# Shaping a nanobody against Cas2

A tyrosine, with a greasy ring and a hydrogen-bonding tip, stood out among the strands of this site. The target was the CRISPR-associated endonuclease Cas2 from an unclassified Candidatus Nitrotoga. All structures and binding effects were computed, not measured, and may be mistaken.

Target sequence: MHGFWIIAYDIADNRRRVRVDRVLKNYAVRVQESVFEGWISHSRLRQLKRELHAEMDTVHDHIRLYALCHWCEGAIKSQGKGRRAEDVDYYIF

Starting nanobody: QVQLQESGGGLVQAGGSLRLSCAASGNISNVLFMGWYRQAPGKERELVAGISSRGSIAYADSVKGRFTISRDNAKNTVYLQMNSLKPEDTAVYYCAVLLGDDSRPAGLKRYWGQGTQVTVSS

Structure prediction before any mutation:
């Protein structure tokens, strides 16, 4: 079961930005300079979040994941709304 | 800064068809997703169908095979062809677009139309 996601970031540091881009390219395709979209399974989304967290500076960087198809993976039922760690942006629906 | 104008709703008998349209205007150069949501009385607003800037299309399971979304890029308009309508499809249908939101880093925001009533009689 795959959800449809739009992922946006704001990362000023060149090195971290390149590394985040490299991670995102394994899961999604770029649609704007700092925006990606893709069909991503629940299990791969968990892995993506771990990989992004490993590359970002949670003080200075922002990454937001938006679920657009809530019946593809139960995006509404993901209960990711507001339950993630506060030092990492989570998806808003 | 974004205006959405829905049209095409109405009353139709079960088994009938309707075609909704939504024209977008204003600051729409960076639309990431455009689609249709619906809200029946006492229920949450749900995605019906949408199309991304790259042309990826999503449908609710309840409408797949009966509804078709399409986009006219020249007119900045999205259409929802609704065939084989059922009483369960009765709802207010809202057009929505997803855009960048400069007030927040990496922010995105949905904008909503006024809604158009679709009523399917049994």
């Amino acid at each position: 079961m795959h959800g449809f996601w739009i992922i946006a970031y704001d990362i000023a540091d060149n090195r971290r930005r390149v590394r985040v881009d490299r991670v995102l390219k394994n899961y999604a395709v770029r649609v704007q300079e700092s925006v990606f979209e893709g069909w991503i399974s629940h299990s791969r989304l968990r892995q993506l979040k771990r990989e992004l967290h490993a590359e970002m500076d949670t003080v200075h960087d922002h990454i937001r994941l938006y679920a657009l198809c809530h019946w593809c993976e139960g995006a509404i039922k993901s209960q990711g709304k507001g339950r993630r760690a506060e030092d990492v942006d989570y998806y808003i629906f | 800064q974004v205006q959405l104008q829905e049209s095409g709703g109405g009353l139709v008998q079960a088994g009938g068809s309707l075609r909704l349209s939504c024209a977008a205007s204003g600051n729409i150069s960076n639309v990431l997703f455009m689609g249709w949501y619906r809200q029946a009385p006492g229920k949450e607003r749900e995605l019906v169908a949408g199309i991304s800037s790259r042309g990826s299309i999503a449908y609710a399971d309840s409408v797949k095979g009966r509804f078709t979304i399409s986009r006219d890029n020249a007119k900045n308009t999205v259409y929802l062809q609704m065939n084989s309508l059922k009483p369960e499809d009765t709802a207010v249908y809202y057009c929505a677009v997803l855009l960048g939101d400069d007030s927040r880093p990496a922010g995105l925001k949905r904008y909503w139309g006024q809604g158009t009533q679709v009523t399917v009689s049994s």

That tyrosine, the target's Tyr66, met the nanobody's CDR3 loop, while CDR2 lay against the target's Phe4 and Glu37. Each variant was compared with the parent sequence, the best design up to that point. Numbering runs sequentially along each chain, and mutated residues are always the nanobody's.

## 1. Ser52 to Asp, Leu108 to Gln

Ser52 in CDR2 touched the target's Phe4 and hydrogen-bonded to Glu37; Leu108 in CDR3 lay against Ile6 and Tyr66. Predicted binding was far weaker, with no reliable placement. Charge repulsion from Glu37 or lost hydrophobic contact could each have been responsible.

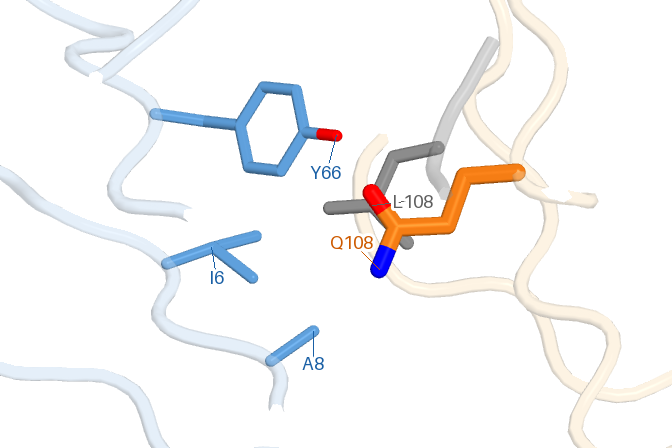
Leu108 to Gln near Ile6, Ala8 and Tyr66, with the old side chain gray, the new one orange and target residues blue. Throughout, dashed lines are the polar contacts of just the one model drawn; the description keeps to bonds found in a majority of the models.

## 2. Leu98 to Phe

Leu98 in CDR3 rested on the target's Leu68. The mutation was predicted to be tolerated, without gain, and the parent stayed. Phenylalanine kept the contact, suggesting room for a larger hydrophobic group.

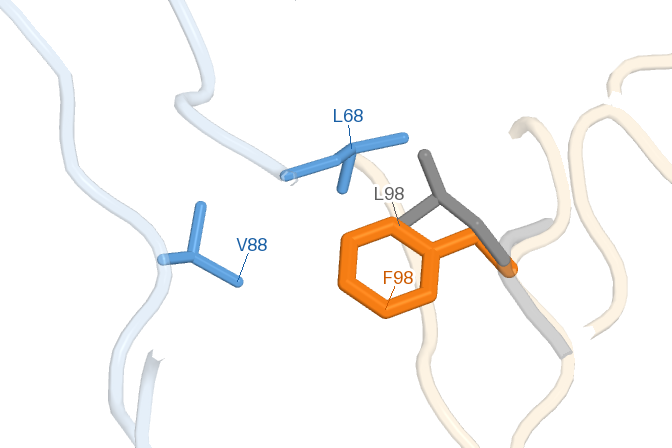
Leu98 to Phe beside the target's Leu68 and Val88.

## 3. Leu32 to Ser, Arg104 to Ser

Leu32 in CDR1 covered the target's Ile6, Gln32 and Val35, while Arg104 in CDR3 sat near the like-charged Arg64. The modelled interface deteriorated sharply, leaving the pose uncertain. Losing leucine's hydrophobic cover may have outweighed any relief from repulsion.

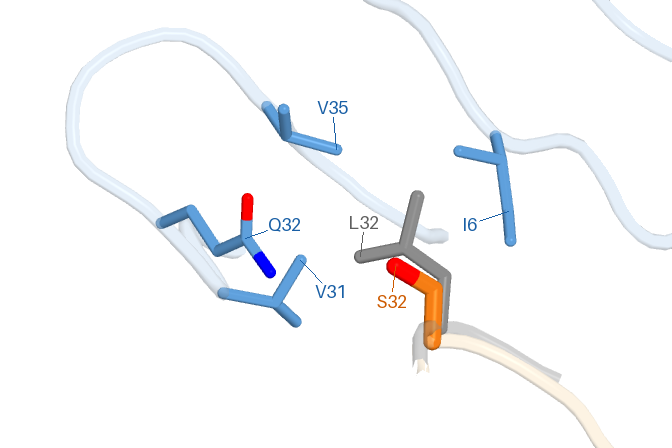
Leu32 to Ser among the target's Ile6, Val31, Gln32 and Val35.

## 4. Leu108 to Lys

Leu108 contacted the target's Ile6 and Tyr66, its backbone also bonding to Tyr66. This variant was a far poorer predicted binder and found no dependable pose. Like glutamine earlier, lysine probably brought a polar group where a hydrophobic one fitted.

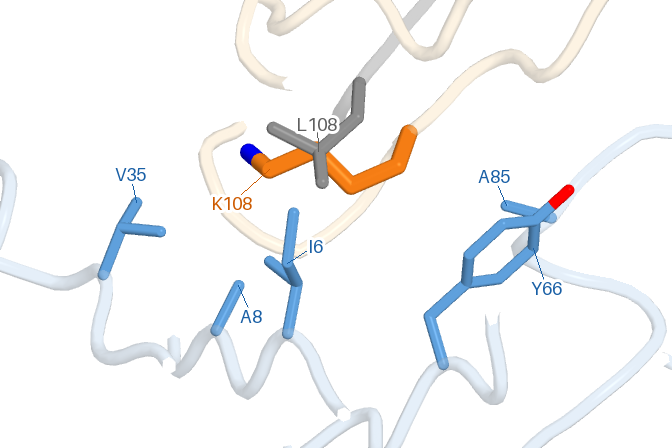
Leu108 to Lys near the target's Ile6, Val35 and Tyr66.

## 5. Arg110 to Asn

Arg110 in CDR3 had no consistent partner on the target. Predicted binding was essentially unchanged, so the parent was retained. Asparagine touched the target's Phe93, apparently to little effect.

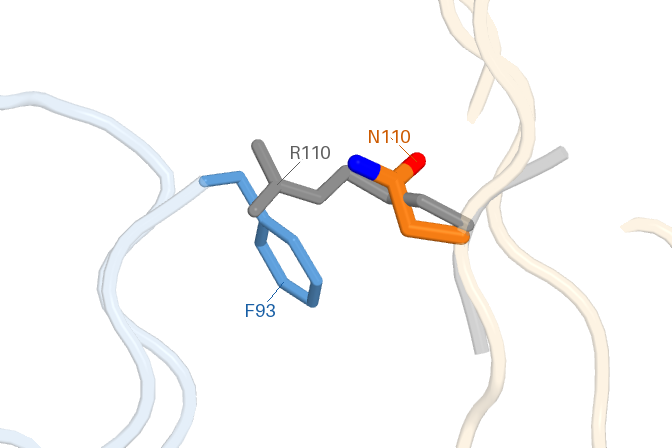
Arg110 to Asn beside the target's Phe93.

## 6. Leu98 to Ala, Ala106 to Val

Leu98 met the target's Leu68. Ala106 in CDR3 nestled against Ala8, Tyr9 and Arg64, with a backbone hydrogen bond to Tyr66. The pair was predicted to be highly damaging, and no trustworthy complex emerged. One mutation may have left a gap, or the other crowded a tight spot.

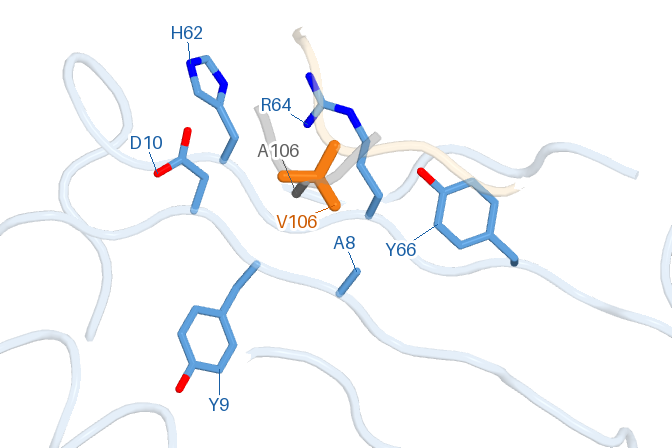
Ala106 to Val among the target's Ala8, Tyr9, Arg64 and Tyr66.

## 7. Ala106 to Gln

Here Ala106, close against the target's Ala8, Tyr9 and Arg64, changed alone. The nanobody was predicted to bind much worse and could not be placed reliably. Together with the valine variant, this suggested room for only a small side chain.

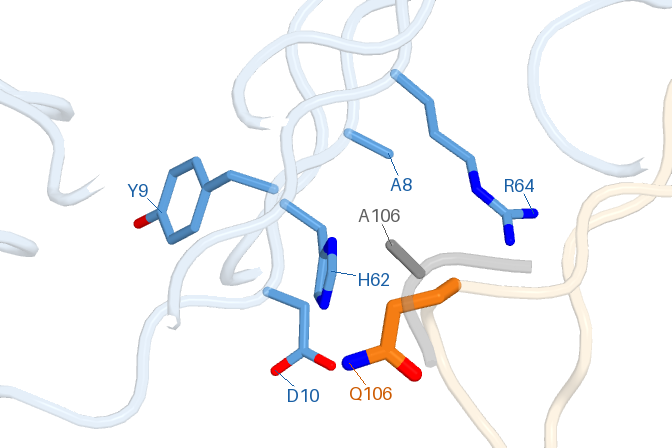
Ala106 to Gln near the target's Ala8, Tyr9 and Arg64.

## 8. Phe33 to Gly

Phe33 in CDR1 lay against the target's Phe4 and Leu68. Predicted binding became far weaker, without a settled pose. Glycine removed the ring and added flexibility, probably leaving that hydrophobic patch uncovered.

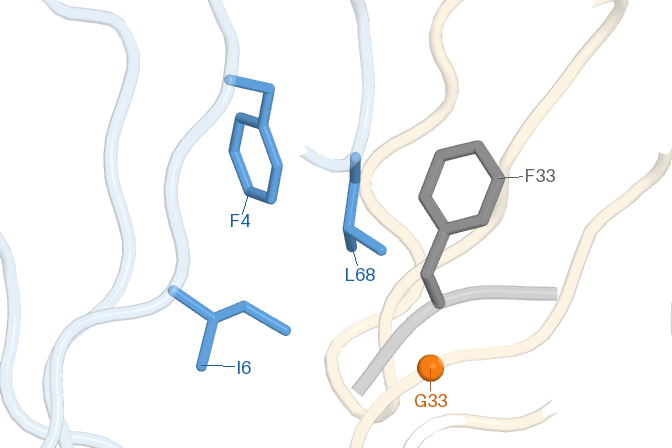
Phe33 to Gly by the target's Phe4, Ile6 and Leu68.

## 9. Arg54 to Phe, Pro105 to Leu

Arg54 in CDR2 reached the target's Val29, Val31 and Glu37. Pro105 in CDR3 touched Asp10 and His62, and its backbone bonded to Arg64. The modelled interface deteriorated greatly, and its arrangement became uncertain. Proline's rigidity may have mattered, though the two effects could not be separated.

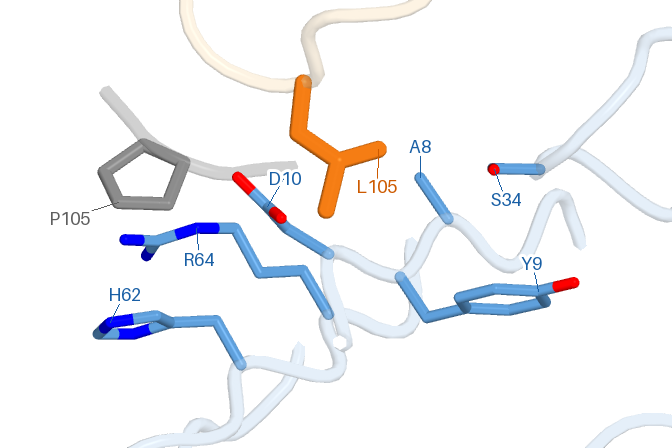
Pro105 to Leu near the target's Asp10, His62 and Arg64.

## 10. Ser53 to Gly, Arg104 to Tyr

Ser53 in CDR2 only grazed the target's Val31 and Glu37, and Arg104 lay near Arg64. The result was a much poorer predicted binder with no convincing pose. These marginal contacts did not explain so large a loss.

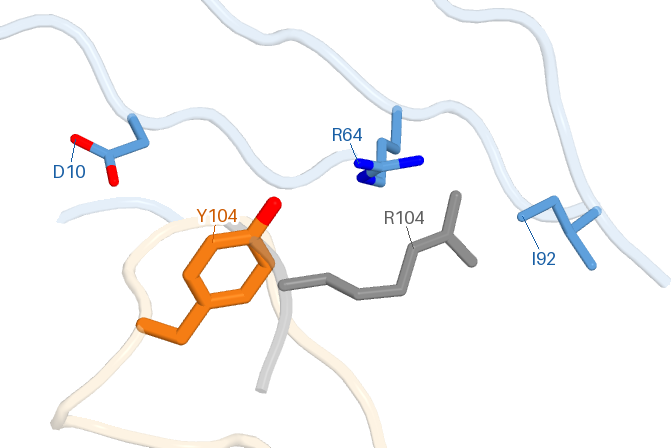
Arg104 to Tyr near the target's Asp10, Arg64 and Ile92.

## 11. Ser53 to Arg, Leu98 to Ile

Ser53 skimmed the target's Val31 and Glu37, while Leu98 touched Leu68. The modelled interface improved, and this variant became the parent sequence.

Arg53 hydrogen-bonded to the target's Gln32, and Ile98 contacted both Leu68 and Phe93. The nanobody's Arg110 also reached Phe93, although its Ser56 lost a bond to Glu37. Arginine's reach, isoleucine's branched shape or both may have helped.

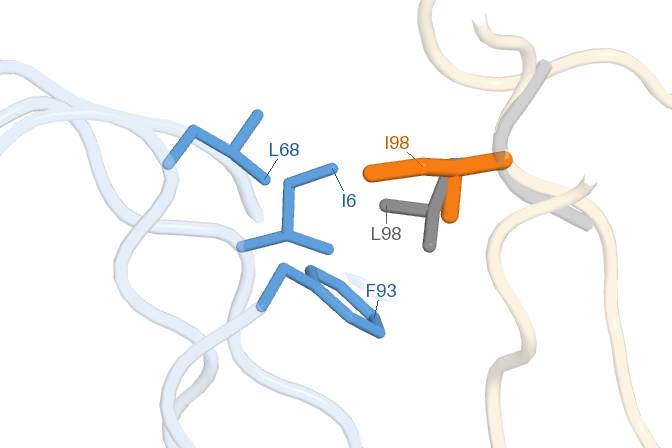
Leu98 to Ile beside the target's Ile6, Leu68 and Phe93.

## 12. Phe33 to Leu, Pro105 to Val

Phe33 now rested on the target's Leu68, and Pro105 still met Asp10, His62 and Arg64. Although both replacements were hydrophobic, the variant was predicted to bind far worse and lacked a reliable pose. Ring shape may have counted at either position.

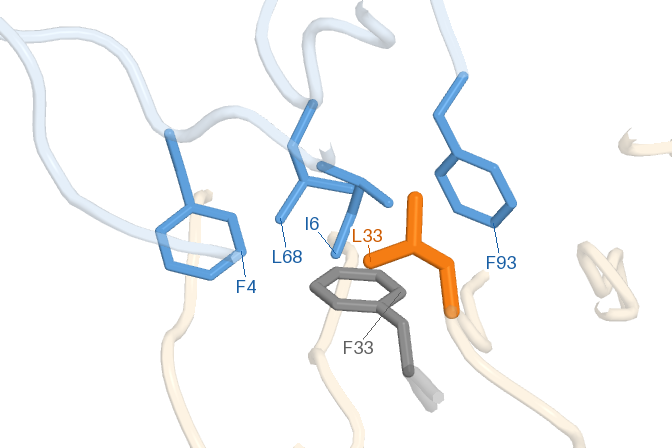
Phe33 to Leu among the target's Phe4, Leu68 and Phe93.

## 13. Arg54 to Gly, Ser56 to Asn

Arg54 lay along the target's Val29, Val31 and Glu37; Ser56, also in CDR2, touched Phe4. Predicted binding was stronger, and both mutations were carried forward.

The pose shifted. Gly54's backbone bonded to the target's Glu37, while Asn56 touched Phe4 and Trp39 and hydrogen-bonded to Glu37 and Trp39. The nanobody's Arg53 traded its bond to Gln32 for the backbone of Val31, and its Asn30 bonded to Gln32 instead. Glycine may have let the loop settle where asparagine's amide could both donate and accept hydrogen bonds.

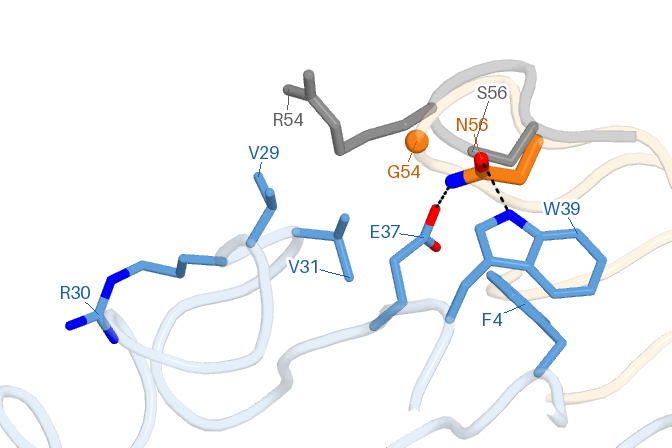
Arg54 to Gly and Ser56 to Asn near the target's Phe4, Val31, Glu37 and Trp39.

## 14. Ala58 to Leu

Ala58 in CDR2 scarcely reached the target's Trp39. The mutation was predicted to be advantageous and joined the parent sequence. With another shift in pose, leucine settled against both Phe4 and Trp39, probably covering aromatic surface that alanine was too short to reach.

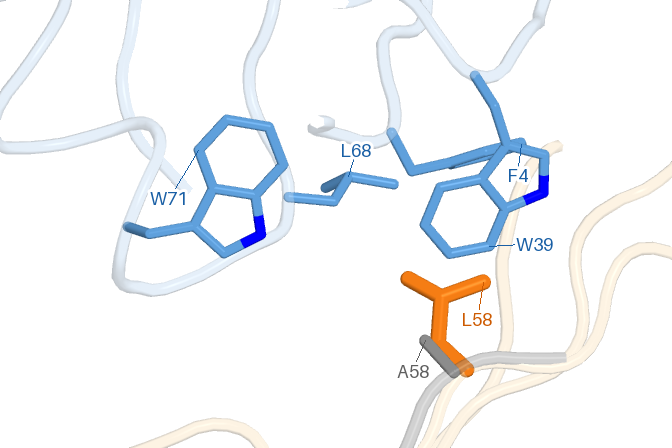
Ala58 to Leu beside the target's Phe4 and Trp39.

## 15. Phe33 to Glu

Phe33 still leaned on the target's Leu68. Predicted binding was far weaker, with no credible placement. A carboxylate probably suited this hydrophobic patch poorly, and as with glycine and leucine, the aromatic ring was gone.

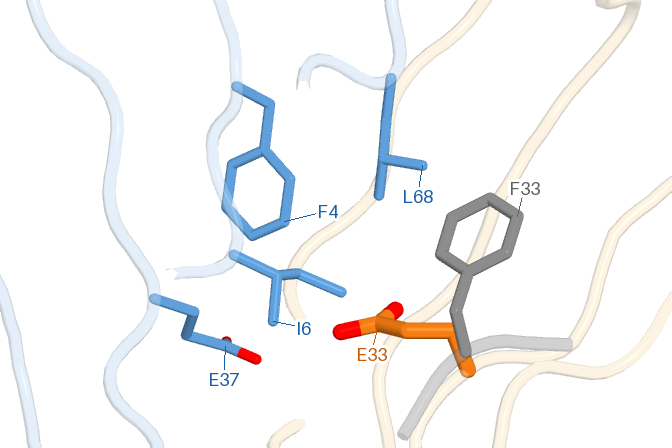
Phe33 to Glu near the target's Phe4, Glu37 and Leu68.

## 16. Leu32 to Ile, Asn56 to Asp

Leu32 contacted the target's Ile6, Gln32 and Val35; Asn56 touched Phe4 and bonded to Glu37 and Trp39. This was a poorer predicted binder, and the parent stood.

Isoleucine kept leucine's partners. Asp56 kept the Trp39 bond but faced Glu37 with a like charge instead of a hydrogen bond. That repulsion was a plausible cause, though the nanobody's Ile98 also lost contact with Leu68.

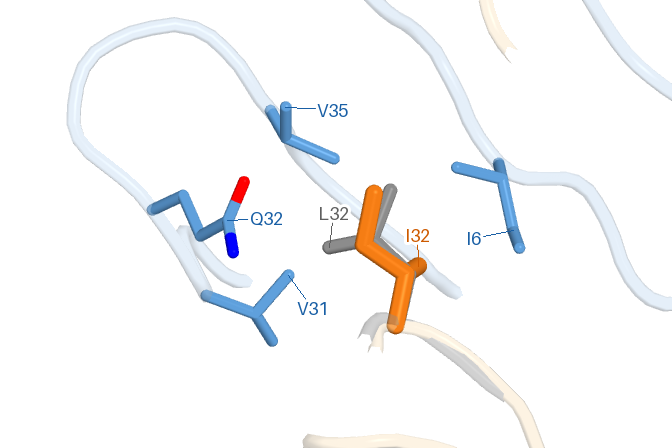
Leu32 to Ile among the target's Ile6, Gln32 and Val35.

## 17. Arg104 to Phe, Pro105 to Leu

Arg104 now just brushed the target's Tyr91, while Pro105 lay against Asp10 and His62 and bonded to Arg64. The modelled interface deteriorated severely.

In a shifted pose, Phe104 took over the surface around the target's Ala8, Asp10 and His62, and Leu105 kept only the backbone bond. The nanobody's Ala106 left Ala8, Ile98 left Phe93, and Asn30 lost its backbone bond to Gln32. The new contacts seemed to come at the expense of the wider fit.

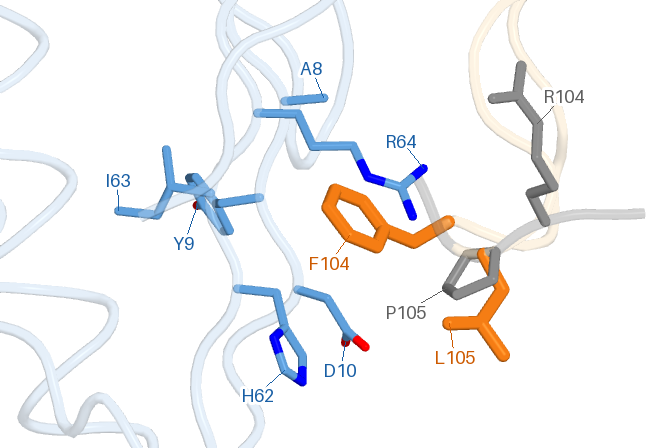
Arg104 to Phe and Pro105 to Leu near the target's Ala8, Asp10, His62 and Arg64.

## What this target wants

The best design was variant 14, carrying Ser53 to Arg, Arg54 to Gly, Ser56 to Asn, Ala58 to Leu and Leu98 to Ile. Its interface was modelled with confidence, and it was predicted to bind far better than the start.

Final nanobody: QVQLQESGGGLVQAGGSLRLSCAASGNISNVLFMGWYRQAPGKERELVAGISRGGNILYADSVKGRFTISRDNAKNTVYLQMNSLKPEDTAVYYCAVILGDDSRPAGLKRYWGQGTQVTVSS

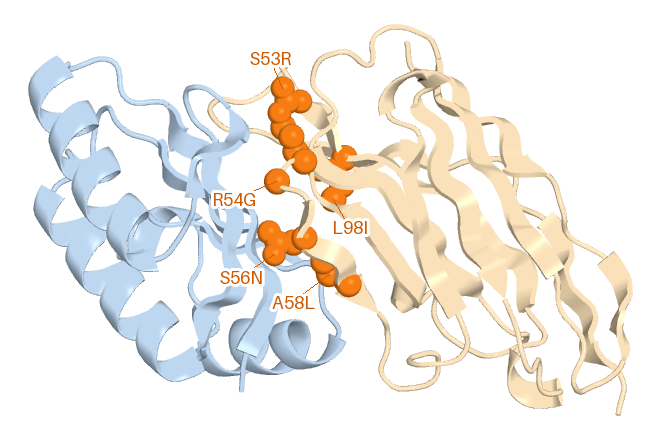
The final complex, with the target pale blue, the nanobody pale orange and the changed side chains as orange spheres.

The predictions favored hydrophobic cover from the nanobody: Leu32 and Leu108 over the target's Ile6, Phe33 on Leu68, Ile98 between Leu68 and Phe93, and Leu58 against Phe4 and Trp39. Around the target's Glu37, they favored neutral hydrogen-bond donors, namely Ser52, Asn56 and the Gly54 backbone, with Arg53 reaching Val31. In CDR3, they favored rigid Pro105 and small Ala106, whose backbones bonded to the target's Arg64 and Tyr66.

They argued against acids beside the target's Glu37, polar replacements at nanobody positions 32 and 108, losing the ring at 33 or 105, and bulk at 106. The evidence was clearest at 33, 58, 106 and 108, where single mutations isolated the effect.